# Side-chain swaps in a minibinder against a gamma-glutamylcyclotransferase family protein

Target, a gamma-glutamylcyclotransferase family protein from Verrucomicrobiales: MRLFVYGTLKRGLCNHGWMAGQQFIAEARTAPEYRMVDCGGYPGMFAVKLGGVSILGEIWEVDEAGRQKLDILEDVEGGEYALEPVQLMDDNDAAATDGVMEPVYTYIYKWTVVRMPDAGTDWRT

Starting minibinder, 90 residues: MGIFEPLEDEKVILEKAKFGDETNIIISFIEDNIPLYLDLKNAKKQAKKLGISEEEFKKIFDELMKLAEENGGEVELTAEEFLKIIKKAQ

Structure prediction before any mutation:
């Protein structure tokens, strides 16, 4: 599957080791339909109906075993993040496979973002 | 005006939020995890997307910001209370 990562899983960041054995495809950015907040040392990205920005990140090809490990890291069972389709900027061909557009997924933050600080467009830590 | 319409018994959270040198109003509908970020700097674009005039947008923004500020930067409203504010600006 194709996964967009925008936080601590990115190359050079603290949880990148969880991407071991997966394939980096490209740098990418979301459509301007999202916002990102600081959840206490890690980011949460979520869709907005109005006032979105384009979030910078990376597209990876991730196998089923890798996705299962990432679901544990992201506490999908606990409902903190959910794996959902992401809208990317049209200038990114990394979503295409054999001339067919493949869905790209990302971990969407599902808990309340009330009072969480804005994290801008590019998570660096 | 569909994106301003909460579900009948839905709670609405208003939050004053600062992004760089700009101040936004965040409108969160509890049953819907897709909030709105209102921004006066983009009033023309946002008003167009909402299907309202720029004047109506600014009235809504000012009323919501006043309410959030009076309540320490965050306030919870019923769907009815929220819709009264929206209708008053029209």
């Amino acid at each position: 599957m194709r996964l967009f990562v925008y936080g601590t899983l990115k190359r050079g960041l603290c949880n990148h080791g969880w991407m071991a054995g997966q394939q980096f495809i490209a740098e990418a950015r979301t459509a301007p339909e999202y916002r990102m907040v600081d959840c206490g040392g890690y980011p949460g990205m979520f869709a907005v109906k109005l006032g979105g920005v384009s979030i910078l990140g990376e597209i990876w090809e991730v196998d089923e075993a890798g996705r299962q490990k990432l679901d544990i890291l992201e506490d999908v069972e606990g409902g903190e993040y959910a794996l959902e389709p992401v809208q990317l900027m049209d200038d990114n061909d990394a979503a295409a496979t054999d001339g067919v557009m493949e869905p790209v997924y990302t971990y969407i933050y599902k808990w309340t973002v009330v009072r969480m600080p804005d994290a801008g467009t590019d998570w660096r830590t | 005006m569909g994106i301003f319409e909460p579900l009948e018994d839905e709670k609405v959270i208003l939050e004053k939020a600062k992004f760089g040198d700009e101040t936004n109003i965040i409108i969160s509908f509890i049953e819907d995890n897709i909030p709105l970020y209102l921004d006066l700097k983009n009033a023309k674009k946002q008003a167009k997307k909402l299907g309202i005039s720029e004047e109506e947008f600014k009235k809504i923004f000012d009323e919501l910001m006043k309410l959030a500020e009076e309540n320490g930067g965050e306030v919870e409203l019923t769907a009815e209370e929220f819709l009264k504010i929206i209708k008053k600006a029209q």

The site includes two loop regions of the target, V48 to V53 and K110 to T121, along with its strand residues R35, V37, F46 and A47. At the start, binder strand 3 forms backbone hydrogen bonds with target K49 and L50, and helix 1 rests against that same leucine. Strands 1 and 4 meet the other loop, around target R115.

All structures and effects here are computed, and none has been confirmed by experiment. Each mutant is built on, and compared with, the best design so far, called the incumbent. Both chains have a K49 and an L50, so target residues are always marked as such; unmarked residues are the binder's.

## 1. E15K/D32E

The way I see it, E15K/D32E is a non-event for predicted binding. On strand 1, E15 hydrogen-bonds to the backbone of target R115, and K15 bonds to that of target V114 instead. Loop residue 32 keeps its salt bridge to target K49, while S28 gains contact with target V114. Similar interactions replace the old ones, which may explain why the charge reversal is tolerated. The start remains the incumbent.

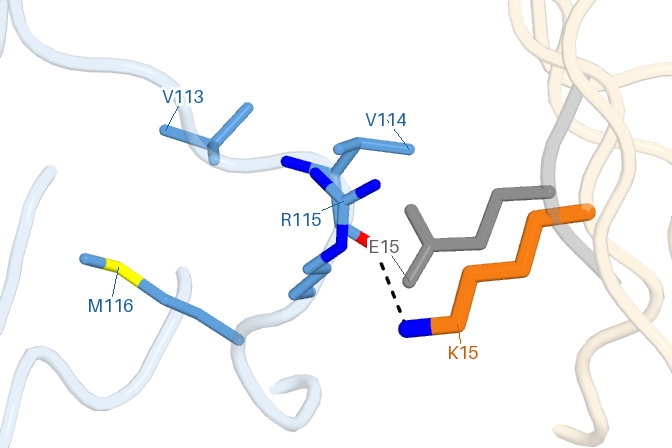
E15K, with the old side chain in gray, the new one in orange and target V113, V114, R115 and M116 in blue. Here and below, any dashes link polar atoms that lie close in one sampled model; the text follows the consensus of the predictions, so the two can differ.

## 2. F19K/I34Y/L36R

Change: F19K/I34Y/L36R. Predicted effect on the binder's hold on the target: far looser. F19 on strand 1 lies against target D118, while I34 and L36 on strand 3 cover target V48, K49 and L50 between them. The mutant cannot be placed reliably. Trading these hydrophobic side chains for two charges and a bulky ring probably disrupts the packing, though no single swap can be blamed.

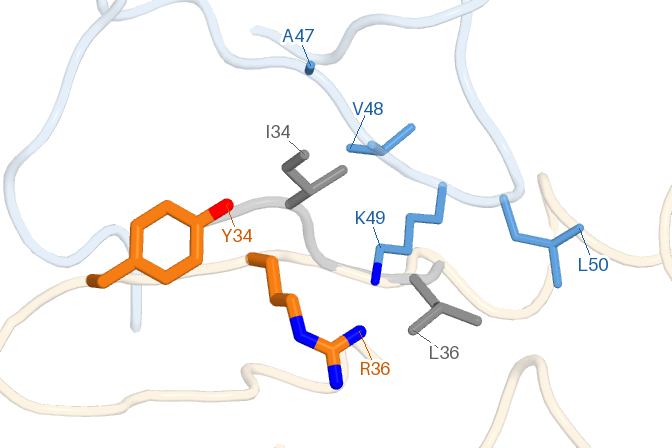
I34Y and L36R overlaid on the earlier pose, beside target A47, V48, K49 and L50.

## 3. I34L/P35Y

All told, the I34L/P35Y mutant is predicted to bind the target much more weakly. In the incumbent, I34 touches target V48 and K49, and P35 sits against target F46 and V48 while pairing its backbone with target K49. Both swaps reshape this stretch of strand 3, but without a dependable model of the new complex, their effects cannot be separated.

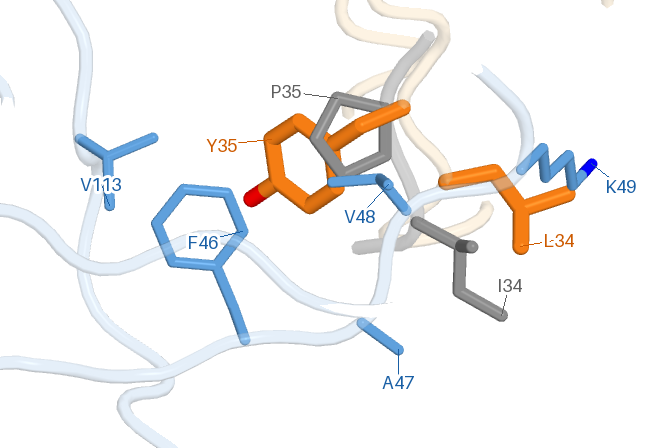
P35Y and I34L superimposed on the earlier pose, near target F46, V48, K49 and V113.

## 4. E15P/L50P

E15P/L50P seems to hurt predicted binding badly. E15 normally bonds to the backbone of target R115, and binder L50 in helix 1 meets target L50. No clear binding mode emerges for the mutant. Proline lacks an amide hydrogen and restricts the backbone, so it could distort the strand, the helix or both.

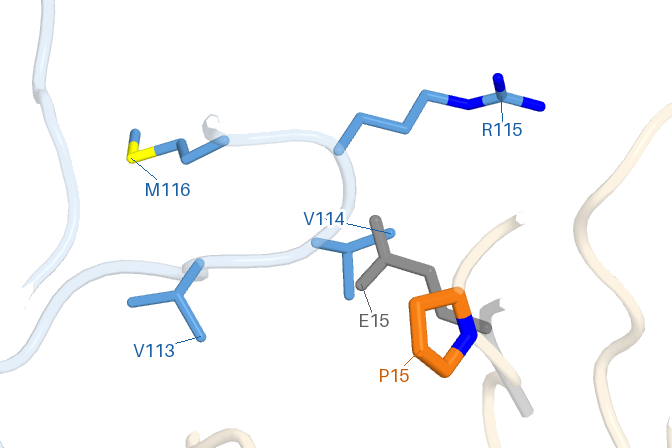
E15P drawn on the earlier pose, with target V113 to M116.

## 5. Y37H/K49D

Y37H/K49D is expected to render the binder far less potent at binding the target. Y37 on strand 3 contacts target R35, F46, V48 and G51 and shares a backbone hydrogen bond with target L50. Binder K49, in helix 1, touches that leucine and bonds to the backbone of target K49. The mutant's placement is uncertain. Histidine may underfill the tyrosine's space, and aspartate lacks the reach of lysine.

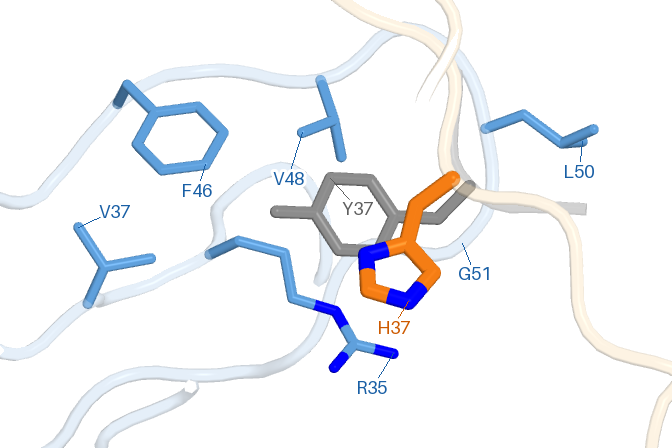
Y37H among target R35, V37, F46, V48, L50 and G51.

## 6. A17V/P35Y/D39N

I read A17V/P35Y/D39N as a gain for predicted binding. Y35 keeps the proline's backbone bond and its contacts with target F46 and V48, and also reaches target V113, spanning both loops. Neither position 17 on strand 1 nor loop position 39 steadily touches the target, before or after. D32 loses its salt bridge to target K49, and I34 leaves target V48.

The tyrosine's reach is a plausible cause, but it is not isolated, and the same swap fares badly alongside I34L, so its context seems to matter. This mutant becomes the incumbent, with all three swaps.

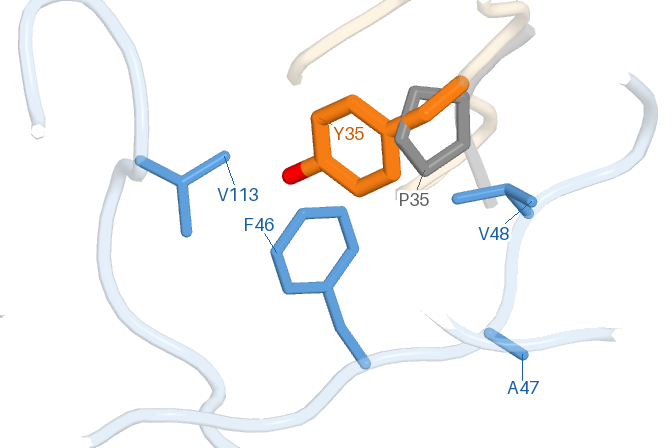
P35Y beside target F46, A47, V48 and V113.

## 7. F19R

With F19R, the binder's modelled hold on the target is far looser. F19 rests against target D118, so an arginine might seem to offer a salt bridge, yet the mutant finds no convincing position on the target. The likely inference is that this spot suits a flat, nonpolar ring better than a complementary charge.

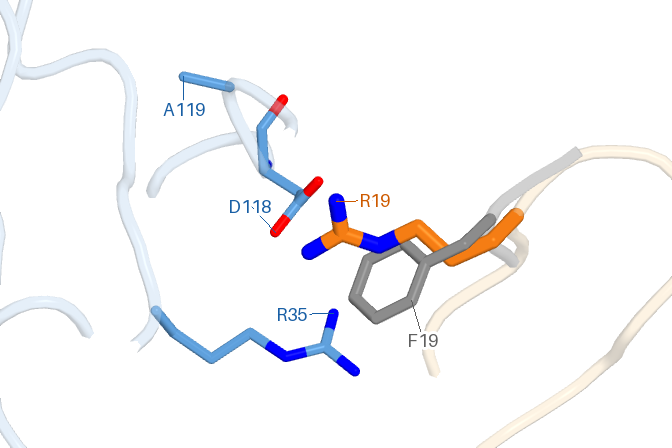
F19R overlaid on the earlier pose, near target R35, D118 and A119.

## 8. Q46E

Overall, the Q46E mutant is computed to bind much more weakly. Q46 in helix 1 lies against target L50, and the swap leaves no trustworthy arrangement of the two chains. Glutamate has nearly the shape of glutamine, which points to charge as the problem, perhaps through the cost of shedding water beside a leucine.

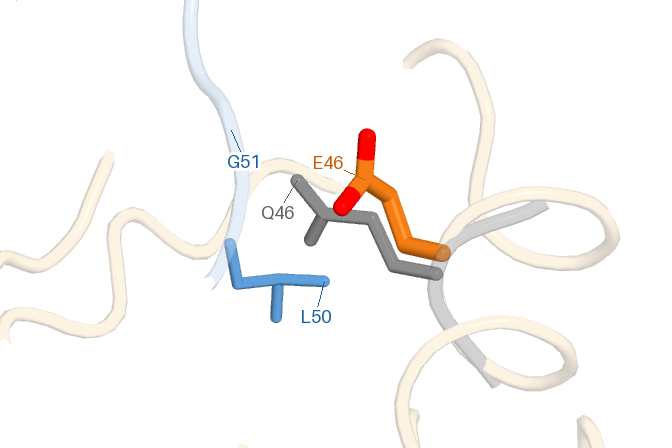
Q46E set on the earlier pose, next to target L50 and G51.

## 9. M1I/E74I

Comment attached to M1I/E74I: seems to help predicted binding. On strand 4, I74 gives up the glutamate's salt bridge to target R115 but stays against that residue, possibly along its nonpolar stem. F19 gains contacts with target R35 and V53. Loop position 1 has no lasting target contact in either form, although an indirect contribution cannot be excluded. Both swaps pass into the new incumbent.

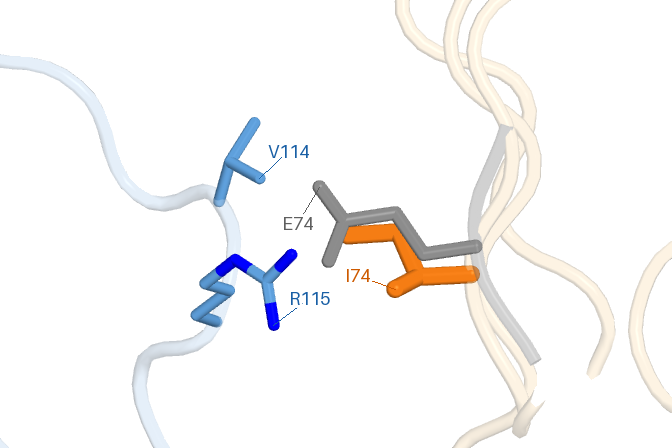
E74I with target V114 and R115.

## 10. E15Q

E15Q leaves the binder less potent in predicted binding. Q15 retains the hydrogen bond to the backbone of target R115, so the local contacts do not explain the drop. Elsewhere, F19 trades target R35 and V53 for target G120, and L36 picks up target K49. Loss of negative charge is an incomplete explanation at best, since E15K/D32E makes little difference on the starting design.

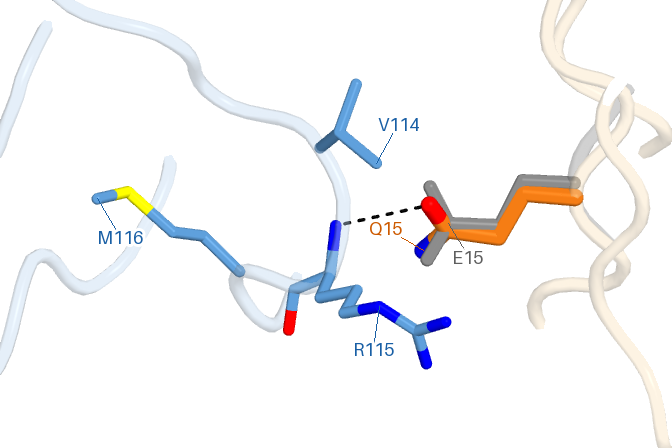
E15Q alongside target V114, R115 and M116.

## 11. I26R

As I see it, I26R is a gain for modelled binding. I26 on strand 2 makes no consistent contact with the target. R26 lies against target V113 and hydrogen-bonds to the backbone of target V113 and M116. Arginine is long and carries several hydrogen-bond donors, which probably suits the exposed carbonyls of this loop. The swap stands alone, so it earns the credit, and it joins the incumbent.

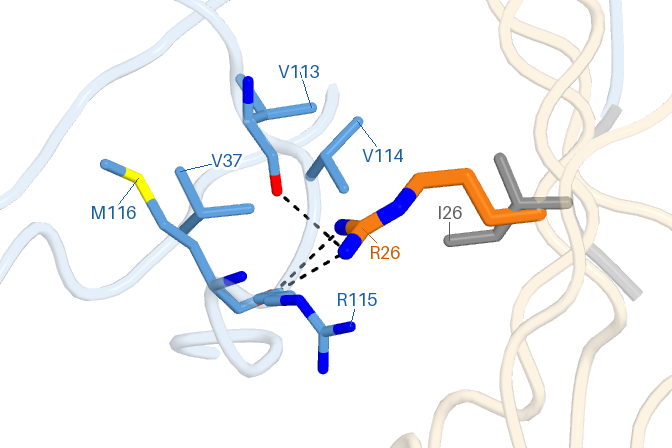
I26R with target V37 and V113 to M116.

## 12. F19S/I34T

Change: F19S/I34T. Expected effect on the binder's grip: much looser. F19 now nestles among target V53, D118, G120 and T121, and I34 touches target K49. The mutant has no well-defined docking position. Both swaps put a smaller hydroxyl-bearing residue in place of a hydrophobic one, so lost nonpolar surface is a reasonable guess.

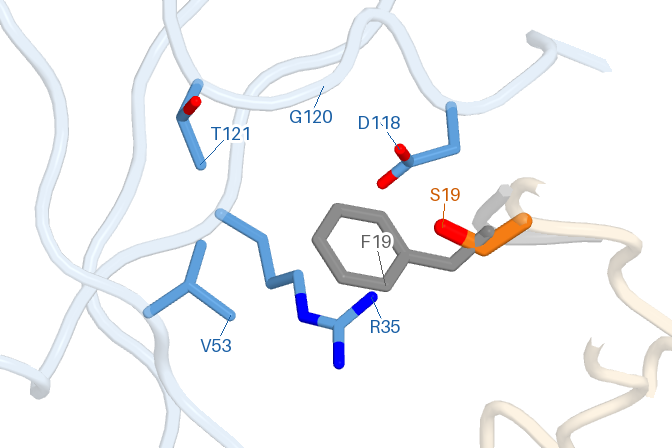
F19S superimposed on the earlier pose, amid target R35, V53, D118, G120 and T121.

## 13. R26Q/L36F/Q46K

Taken as a whole, the R26Q/L36F/Q46K mutant is predicted to bind far more weakly. Q26 loses the arginine's bonds to target V113 and M116, and the binder moves on the target. Positions 36 and 46 both leave target L50, with F36 landing on target T112 and V113 and K46 on target W111. Binder K49 also lets go of target L50. The new contacts appear to be poor substitutes for the cluster around that leucine.

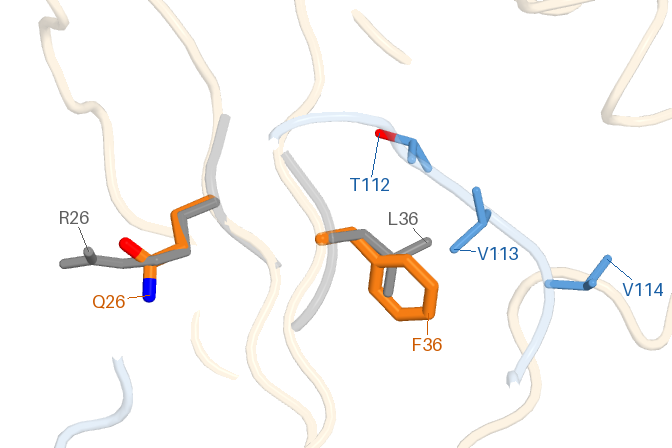
R26Q and L36F by target T112, V113 and V114, with the old binder overlaid on the mutant's pose.

## 14. N24Q/R26W/Y35W

N24Q/R26W/Y35W appears to hurt computed binding severely. On strand 2, Q24 turns a glancing contact with target R35 into a hydrogen bond. W26 rests on target V113 and V114 but lacks the arginine's hydrogen bonds. W35 keeps target F46, V48 and the backbone bond to target K49, yet loses target V113, and L38 parts from target L50. Larger rings apparently do not make up for the specific interactions lost.

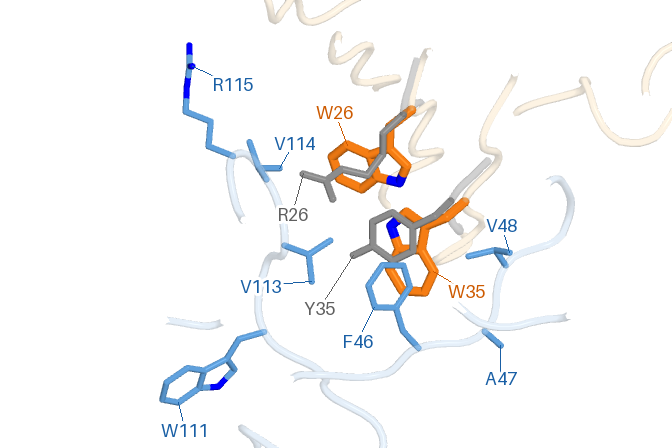
Y35W and R26W among target F46, V48, W111, V113 and V114.

## 15. F19P

F19P is predicted to make the binder much less potent at binding the target. The swap removes the ring that meets target V53, D118, G120 and T121, and the resulting complex is too uncertain to interpret. Proline may do double damage here, offering less surface while disturbing the backbone of strand 1.

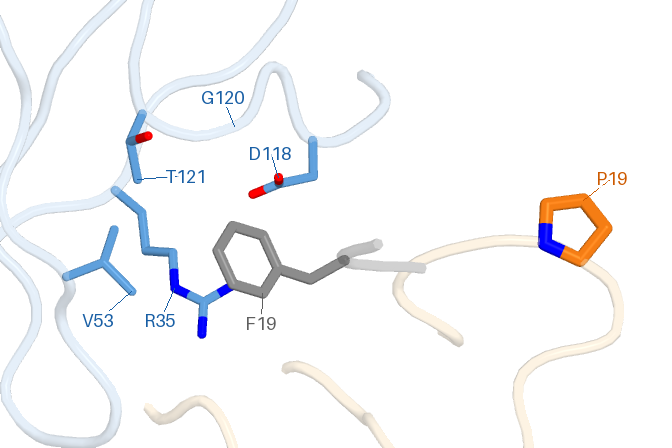
F19P drawn on the earlier pose, with target R35, V53, D118, G120 and T121.

## 16. E15N/R26Q/I74E

To my eye, E15N/R26Q/I74E is a loss for predicted binding. N15 drops the bond to the backbone of target R115 and only grazes target V114. Q26 merely brushes target V113 and V114, without the arginine's bonds. E74 restores the salt bridge to target R115, and N24 gains a hydrogen bond to target R35, but these seem not to offset the lost bonds to the loop's backbone.

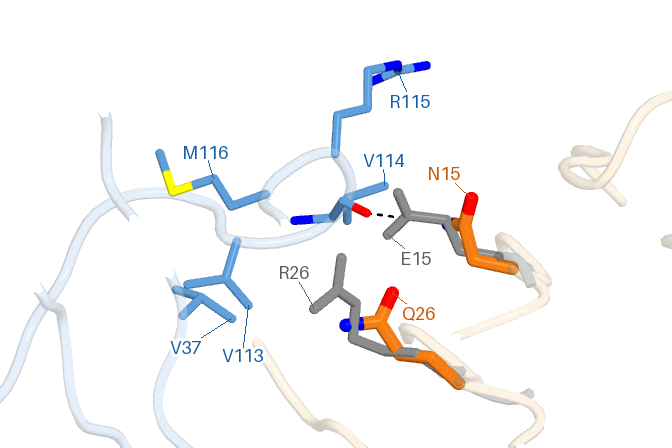
R26Q and E15N near target V37 and V113 to M116.

## 17. E15F/K18H/F19R

After E15F/K18H/F19R, the binder's computed hold is far looser. All three positions lie on strand 1, where E15 touches target V114 and bonds to the backbone of target R115, K18 skims target D118, and F19 sits between target V53 and the loop around target D118. The mutant yields no credible bound geometry. F19R is damaging alone on an earlier incumbent and could be enough to explain this.

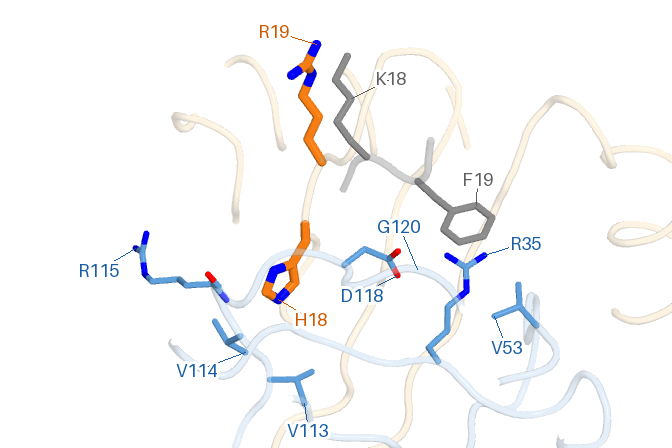
F19R and K18H set on the earlier pose, near target R35, V53, D118 and G120.

## 18. E15F

All told, the E15F mutant is expected to bind the target much more weakly. Phenylalanine's side chain cannot replace the glutamate's hydrogen bond to the backbone of target R115, and its rigid ring may crowd the loop near target V114. This remains an inference, because the binder's position is unresolved after the swap.

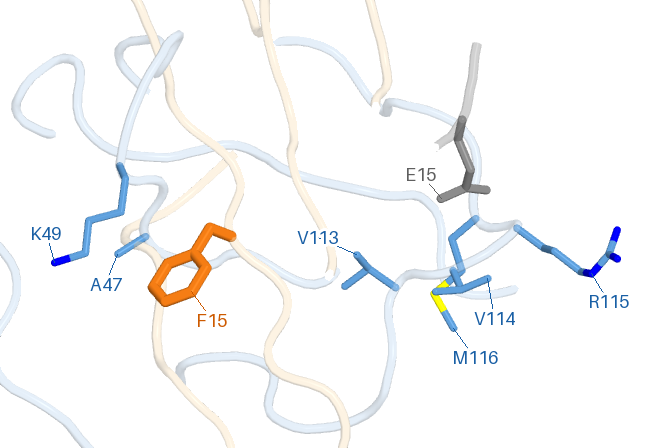
E15F overlaid on the earlier pose, with target A47, K49 and V113 to M116.

## 19. K18A/N24Q

Comment on K18A/N24Q: seems to hurt predicted binding greatly. K18 on strand 1 has only marginal contact with target D118, as does N24 on strand 2 with target R35, yet the mutant cannot be docked with any certainty. The contacts do not explain so large an effect. Both mutants carrying N24Q fare badly, but neither tests it alone.

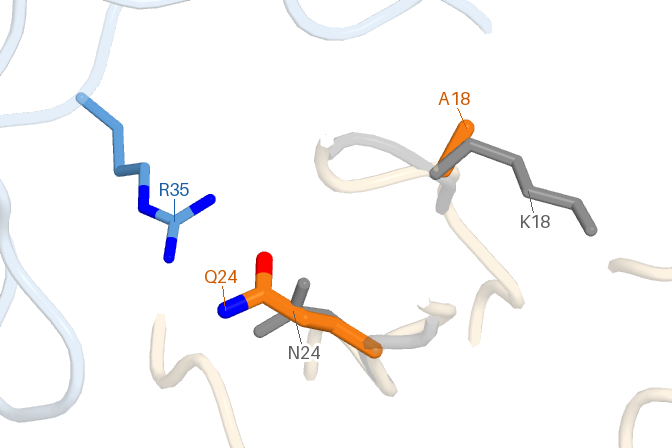
K18A and N24Q superimposed on the earlier pose, beside target R35.

## The resulting design

The best design overall is mutant 11, which carries M1I/A17V/I26R/P35Y/D39N/E74I relative to the start. It is predicted to bind far better than the start, and its interface is modelled with confidence.

Final sequence: IGIFEPLEDEKVILEKVKFGDETNIRISFIEDNIYLYLNLKNAKKQAKKLGISEEEFKKIFDELMKLAEENGGIVELTAEEFLKIIKKAQ

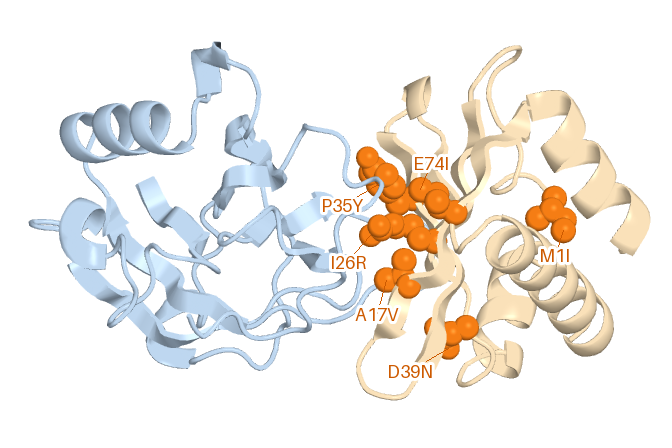
The whole final complex, with the target in pale blue, the binder in pale orange and the side chains that differ from the start as orange spheres.

## What this target wants from a binder

Around target F46 to G51, the predictions favor backbone pairing supported by nonpolar packing. Y35 and Y37 bond to the backbone of target K49 and L50 while covering target F46 and V48, and Y35 extends to target V113. I34 lies along target K49. Binder L36, L38, Q46, K49 and L50 surround target L50, with neutral glutamine strongly preferred to glutamate at 46. Most other evidence for this patch comes from combined swaps.

Along target V113 to T121, they favor long polar side chains that reach the target's backbone, namely arginine at 26 and glutamate at 15. Hydrophobic residues accompany them: I13 on target V114, I74 on target R115, and phenylalanine at 19 against target V53, D118, G120 and T121.

The predictions argue against charged or small residues at 19, proline in strand 1, phenylalanine or an amide at 15, and glutamine or tryptophan in place of R26. They also give little reason to chase the target's charges, since the design improves through steps that give up the salt bridges to target K49 and R115.